# Designing a minibinder against a DUF4878 domain-containing protein

The target is a DUF4878 domain-containing protein from unclassified Nitrospinota.

Target sequence: MKKNLSILLAVLISAFIGCNWSQADLPKEPPEEVVKRFYFLLSQKGKAPAAEARKLISTKFGTIEEDTFMRWTEQYDPDTKIKIMDSSISNKKDAKGNIIARVTVEYSVPSAFGTPFTSKSQTNLILDEKEKRWKIDFMAETKDEESFRKEG

Starting binder: MKKKFTFDFDDPAFDDDFDDPDVRVIKSLAKQLMFFYFFSKVEKEQVFENDGHKFIFRSKDGKIEVEYFEN

Predicted structure:
Amino acid sequence: MKKNLSILLAVLISAFIGCNWSQADLPKEPPEEVVKRFYFLLSQKGKAPAAEARKLISTKFGTIEEDTFMRWTEQYDPDTKIKIMDSSISNKKDAKGNIIARVTVEYSVPSAFGTPFTSKSQTNLILDEKEKRWKIDFMAETKDEESFRKEG
Amino acid sequence: MKKKFTFDFDDPAFDDDFDDPDVRVIKSLAKQLMFFYFFSKVEKEQVFENDGHKFIFRSKDGKIEVEYFEN
């Protein structure tokens, strides 16, 4: 009569998760690796690596024109050091239905003043449902911080 | 000591070389750092600094403003 109590509890717990999505749907390549690959491609300098890097950018909210992207990547210093400080995946979809990741990156940019310039900032990514891959969301605005709690 | 320069990246005059040599160097560095501001998802400002120099990038009234400080 009560053989399946554990199964019943698991079903009930799943029902209470409501708006959350299952981690079983995540791509194998995590968000921080997409960010690292993006900057690695830019460090190779050239139209072909830049074109590959552009493919890592989400087109969901608009497209960066190819010529504009190429002009921007010309400013990238290939000796820039990139350090991943943190990576988290939201446990809730945003208001537009997207599964979001946030990667905190520390940049160390070479300088004519001798010591490098450093900065720390966040790069947002969206899960691309068609390709099943994380894509950099260049157009996204700042998100609610509580949606980026780490899963234990 | 603090030197403050403010630049408007959308102004065509930003790329002019009429400025004195020291200002041109600062503008060139700001241009190099501007790439990272475009790819950072910051609402207010992004700070780049080393031991004696600091750049602050921000969006204001639809324009990109950069300030430079020197010790």

All structures and effects on binding described here are computed, not measured.

## Design 1: Q to K at position 32, F to L at 38

Predicted binding improves over the starting binder. On the binder's helix, Q32 only grazed the target, whereas K32 forms a salt bridge with target D77, hydrogen-bonds to the P110 backbone and rests against V109. Binder L38 keeps target W72 but gives up F138. The charge pairing is the likelier benefit, and both changes carry forward.

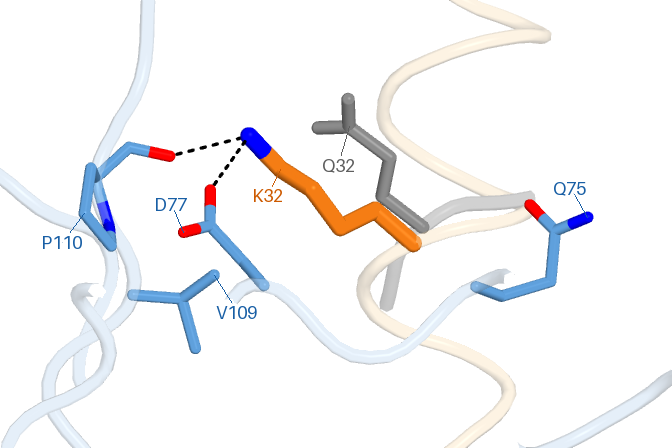
Q to K at position 32 near target Q75, D77, V109 and P110, with the old side chain gray, the new orange and the target blue. Throughout, dashed lines are the polar contacts of just the one model drawn; the text counts only contacts that most of the models share.

## Design 2: D to N at position 8, F to W at 48, H to A at 53

Modelled affinity rises. On the binder's second strand, F48 lay against target F117 and S119; the larger W48 also reaches Y107, V109 and T118, plausibly filling this largely hydrophobic surface better. Binder A53 keeps target F117 but loses F113, and position 8 stays out of steady contact. All three changes are kept.

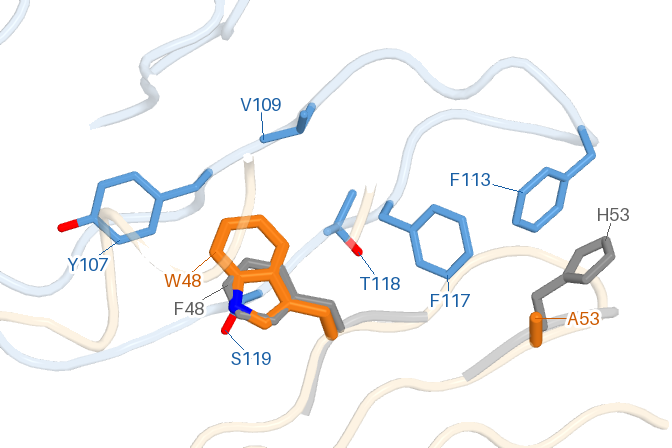
F to W at position 48 and H to A at 53, with target Y107, V109, F113 and F117.

## Design 3: L to Q at position 38, V to W at 42, K to L at 54

This binder is predicted to grip far less firmly than the best design so far. Its Q38 adds a hydrogen bond to target W72, W42 only brushes target Q122, and L54 makes no steady contact. The damage may lie elsewhere: binder N50 and D51 lose hydrogen bonds to the target loop at F113 and T115, and binder A53 leaves F117.

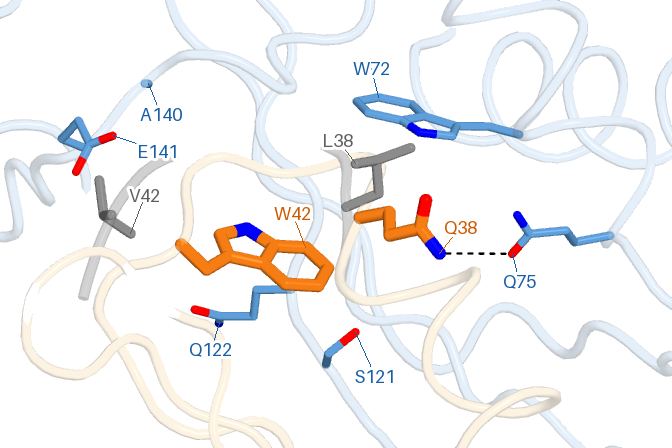
V to W at position 42 and L to Q at 38, with target W72, Q75 and Q122.

## Design 4: D to I at position 10, L to Q at 29, L to M at 33

Computed binding moves in neither direction, so design 2 stays. Binder Q29 covers target F113 and F117 as leucine did, and adds hydrogen bonds to the P110 and A112 backbone. Binder M33 extends from target V109 to F117, while I10 skims T68 and W72. The added contacts bring no evident net gain.

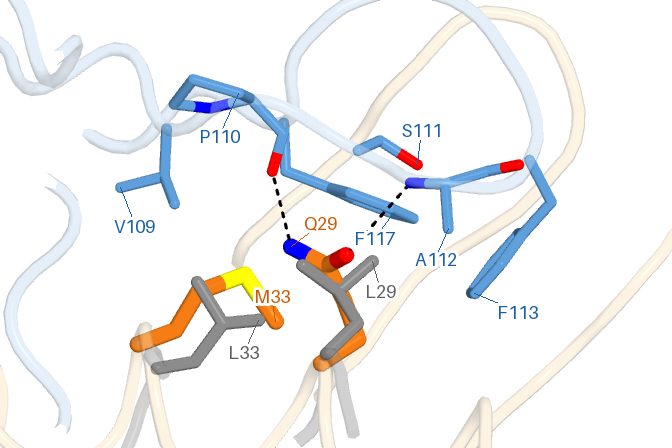
L to Q at position 29 and L to M at 33, with target V109, P110, A112 and F117.

## Design 5: V to K at position 25, L to Q at 29, L to K at 38

Predicted binding improves, and this becomes the best design so far. Binder Q29 again bonds to the target's P110 backbone while covering S111, F113 and F117. Binder K25 and K38 inherit the contacts with target F113 and W72; lysine can lay its hydrocarbon stem on a ring and leave its charge in water. Since Q29 also appeared in design 4 without a gain, it cannot take the credit alone.

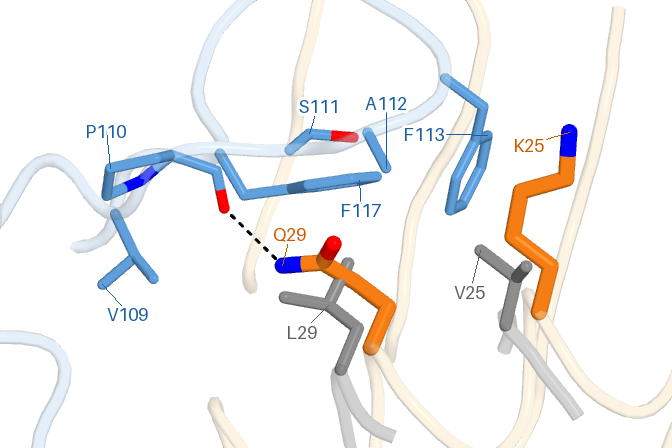
L to Q at position 29 and V to K at 25, with target P110, S111, F113 and F117.

## Design 6: Q to K at position 29, F to Y at 39, E to K at 49

Expected affinity falls, and design 5 stands. Binder K29 keeps the bond to target P110 but loses S111 and F113. Binder Y39 trades target F38 and F69 for I64, perhaps because its hydroxyl suits that aromatic pocket poorly. Binder K49 preserves the backbone pairing with target T118.

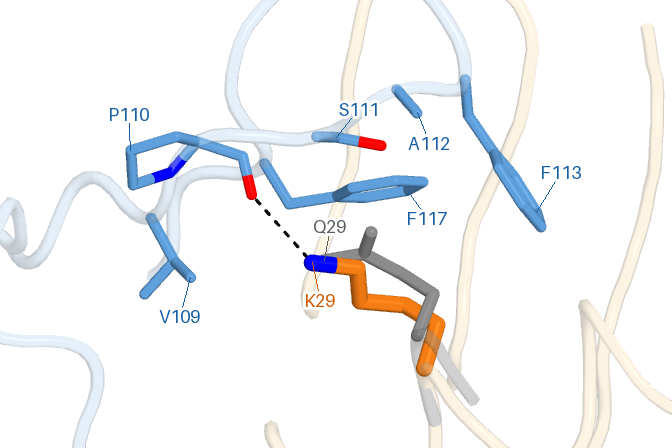
Q to K at position 29, with target P110, S111, F113 and F117.

## Design 7: F to P at position 36, V to K at 42, V to T at 47

The modelled grip is looser than design 5's. Binder F36 nestled among target Y76, T80, Y107 and V109; proline abandons them all and may also distort the helix. That seems the main cost, since binder K42 remains peripheral and T47 keeps the backbone bond to target S119.

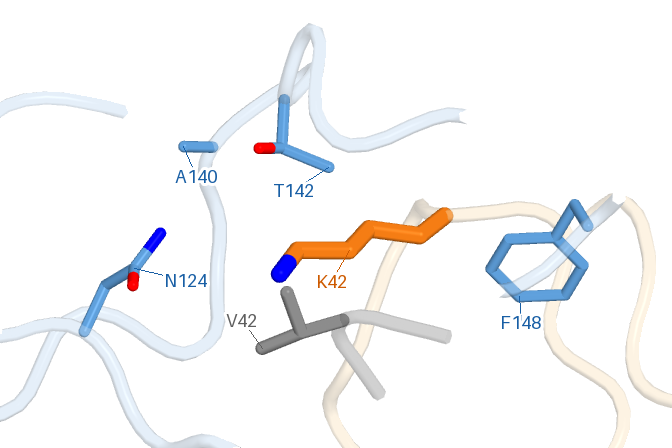
V to K at position 42, with the old binder overlaid on the new pose, near target N124, A140 and T142.

## Design 8: S to G at position 40, Y to F at 68

Predicted binding goes down. Binder G40 loses only a glancing touch on target F138, and F68 meets target F113 as tyrosine did. The contacts do not explain the decline, though glycine might loosen the end of the binder's helix.

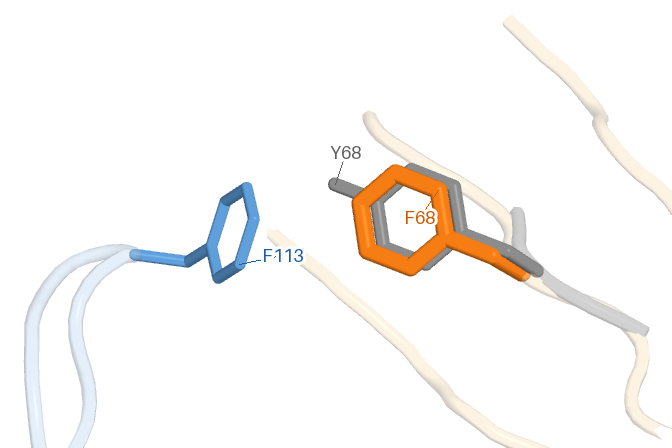
Y to F at position 68, beside target F113.

## Design 9: F to G at position 9, F to M at 39, D to E at 51

Computed binding deteriorates, and the binder shifts on the target. Its M39 keeps target F38 and F138 and gains I136, but leaves F69 and W72. Binder E51 still bonds to target T115, and G9 only grazes W72. Binder V47 and E49 lose their backbone bonds to target S119 and T118, which may matter as much as the missing ring.

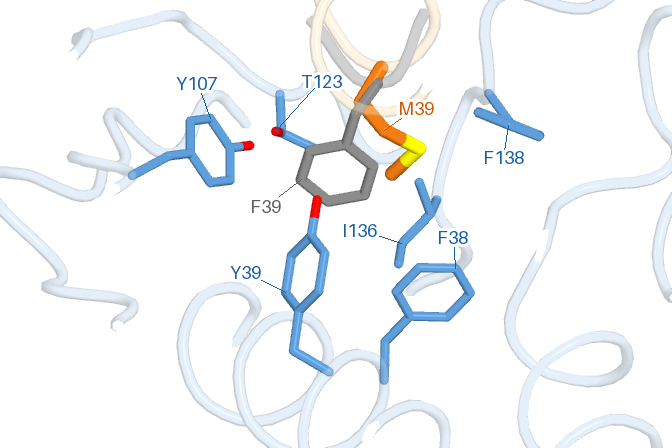
F to M at position 39, with the old binder overlaid on the new pose, near target F38, I136 and F138.

## Design 10: F to M at position 39, W to F at 48, D to E at 51

Modelled affinity drops below design 5's. Binder M39 loses target F69, F48 retains only S119 of tryptophan's broad footprint, and E51 gives up aspartate's hydrogen bonds to T115. Separate parts of the interface thin out together, so the blame cannot be apportioned.

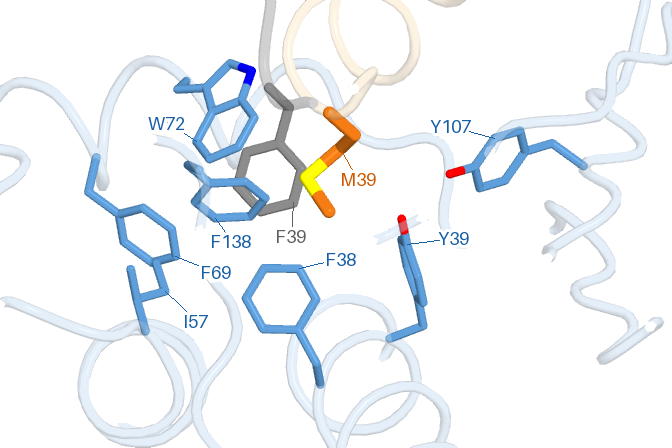
F to M at position 39, with target F38, F69, W72 and F138.

## Design 11: F to N at position 35, E to Q at 43, Q to G at 46

The predicted grip is about as firm as before, and design 5 remains in place. Binder N35 exchanges phenylalanine's packing against target L42, W72 and Y76 for contact with Q75. Binder positions 43 and 46 lose only marginal contacts. Apparently the ring at 35 is more dispensable than its contacts suggest.

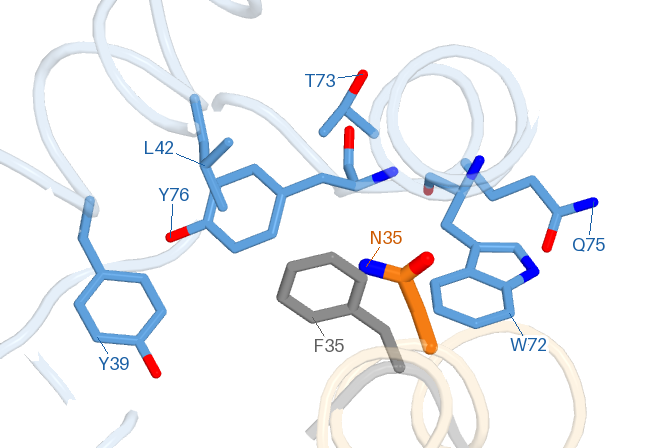
F to N at position 35, with target L42, W72, Q75 and Y76.

## Design 12: F to Y at position 35, F to L at 36, A to G at 53

Expected binding trends downward, with a shifted pose. Binder Y35 moves from target L42 and Y76 toward T68, R71 and Q75, keeping W72, and G53 loses target F117. Binder L36 touches target F138 instead of the pocket by Y76 and Y107. As in design 7, vacating that pocket is a plausible cost.

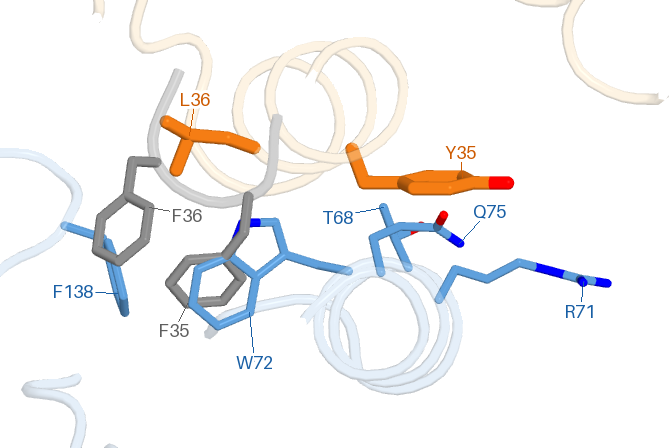
F to Y at position 35 and F to L at 36, with the old binder overlaid on the new pose, near target R71, W72 and F138.

## Design 13: K to L at position 25, F to M at 39, W to F at 48

Predicted binding weakens. Binder L25 still meets target F113, but M39 loses F69 and W72, and F48 loses Y107, V109 and T118. Binder Q29 also drops its bond to target P110. The smaller side chains at 39 and 48 probably leave hydrophobic surface uncovered.

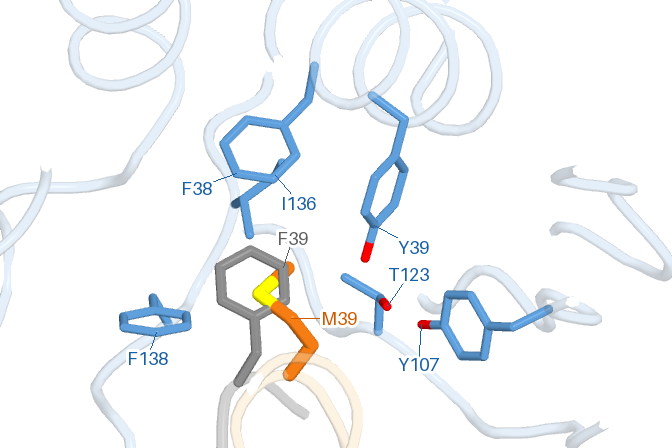
F to M at position 39, with the old binder overlaid on the new pose, near target F38 and F138.

## Design 14: K to Y at position 38, E to W at 49, N to A at 50

Computed affinity falls sharply. Binder Y38 adds target I64 to W72, and W49 keeps the backbone pairing with T118. Alanine, however, cannot make the side-chain hydrogen bond from binder N50 to the target's T115 backbone. With binder Q29 also losing its bond to P110, this target loop looks poorly secured.

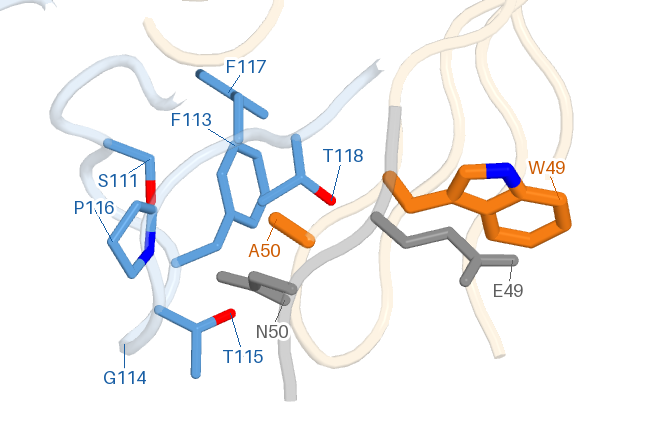
N to A at position 50 and E to W at 49, with target T115, F117 and T118.

## Design 15: E to S at position 43, E to M at 49, N to H at 50

This binder is modelled to hold far less tightly than design 5. Its S43 makes no steady contact, and M49 keeps the pairing with target T118. Binder H50 touches target F113 and F117 and bonds to T115, but no longer to its backbone, and binder D51 loses a bond to T115 too. The precise geometry of asparagine may matter more than polarity alone.

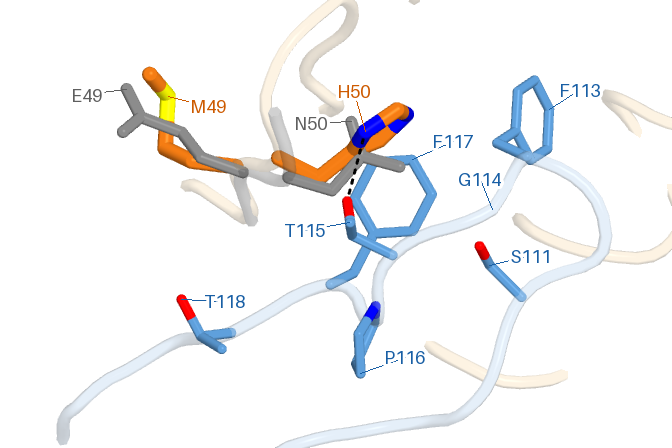
N to H at position 50 and E to M at 49, with target F113, T115, F117 and T118.

## Design 16: K to H at position 32, N to G at 50, F to Y at 55

Predicted binding heads steeply down. Binder H32 loses the salt bridge to target D77, G50 loses the hold on T115, and Y55 keeps F117 but not F113. Each replacement of binder N50 has accompanied a large decline, which implicates it, although it never changes alone.

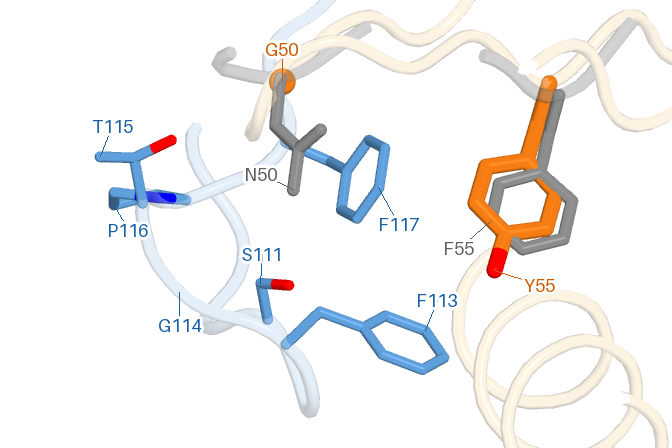
N to G at position 50 and F to Y at 55, with target F113, T115 and F117.

## Design 17: K to F at position 25, K to M at 32, E to Y at 49

Modelled binding deteriorates, and the binder adopts a different pose. Uncharged M32 cannot form the salt bridge with target D77 and settles by W72, Q75 and Y76. Binder F25 meets target F117 instead of F113, while Y49 still pairs with T118. The lost charge pair may have helped position the helix.

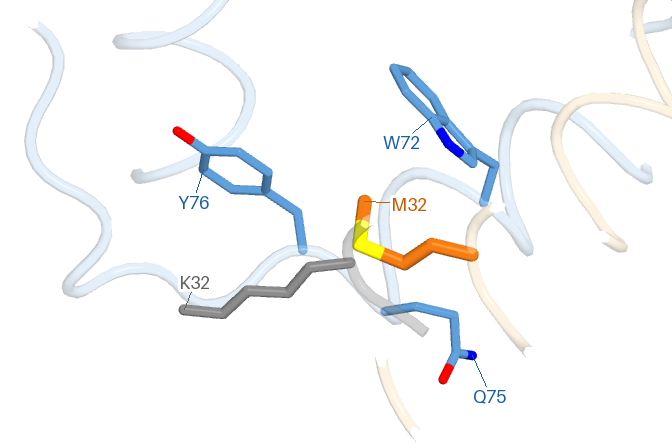
K to M at position 32, with the old binder overlaid on the new pose, near target W72, Q75 and Y76.

## Design 18: F to M at position 39, E to F at 49, D to H at 51

Expected affinity declines. Binder M39 retains only target F138 from phenylalanine's pocket, and H51 touches T115 without aspartate's hydrogen bonds. Binder F49 keeps the backbone pairing with target T118. Flexible methionine again seems a poor substitute for a flat ring among aromatic residues.

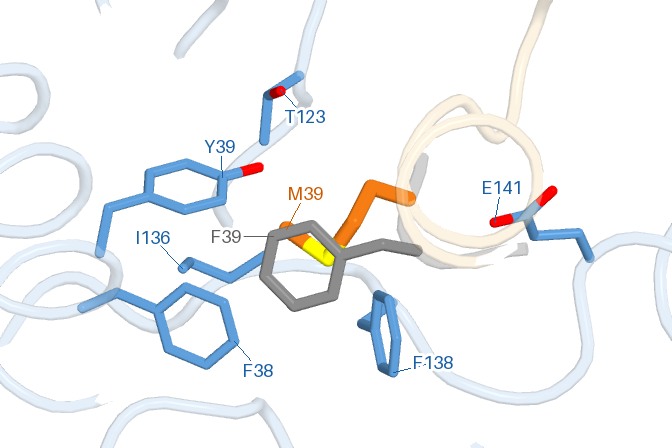
F to M at position 39, with the old binder overlaid on the new pose, near target F38 and F138.

## Design 19: E to D at position 49, D to E at 51, A to E at 53

The predicted grip is less firm than design 5's. Binder D49 still pairs with target T118, but E51 keeps only its backbone bond to T115. Binder E53 brings a charge against target F113 and F117, probably an unfavorable setting, and binder Y68 loses F113.

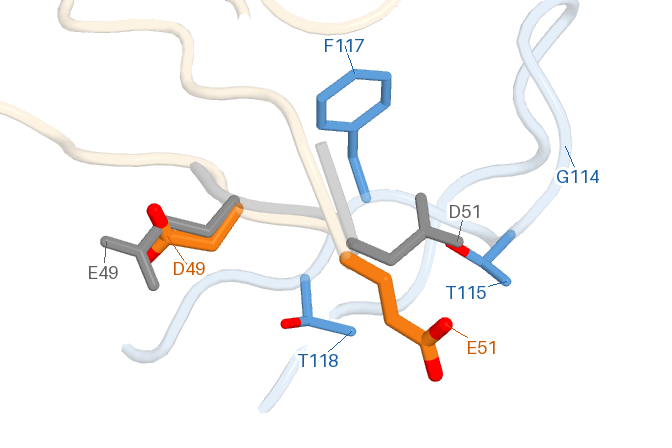
E to D at position 49 and D to E at 51, with target T115, F117 and T118.

## What this target wants from a binder

Design 5 is the best overall, predicted to bind far better than the start, with a confidently modelled interface.

Final binder: MKKKFTFNFDDPAFDDDFDDPDVRKIKSQAKKLMFFYKFSKVEKEQVWENDGAKFIFRSKDGKIEVEYFEN

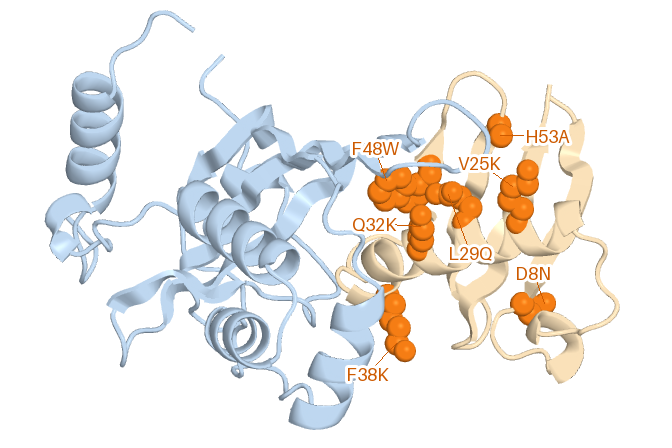
The final complex, with the target pale blue, the binder pale orange and side chains that differ from the start as orange spheres.

Because changes always came in groups, each position's role is an inference. The predictions favor large aromatic anchors on the binder: F36 against target Y76 and Y107, F39 among target F38, F69, W72 and F138, and W48 across target Y107, V109 and F117. The ring at binder position 35 appears less necessary.

Around these, they favor well-placed polar groups: binder K32 opposite target D77, Q29 at the P110 backbone, and D51 and especially N50 at T115. Lysines at binder 25 and 38 are compatible with target F113 and W72, and small A53 fits beside F117. Binder 47 and 49 bond to the target's strand through their backbone, so keeping that alignment probably matters more than their side chains.

The predictions argue against replacing binder N50, removing the charge at 32, shrinking the anchors or putting proline in the helix. Extra contacts offer little when the hold on the target's P110 to F117 loop is lost.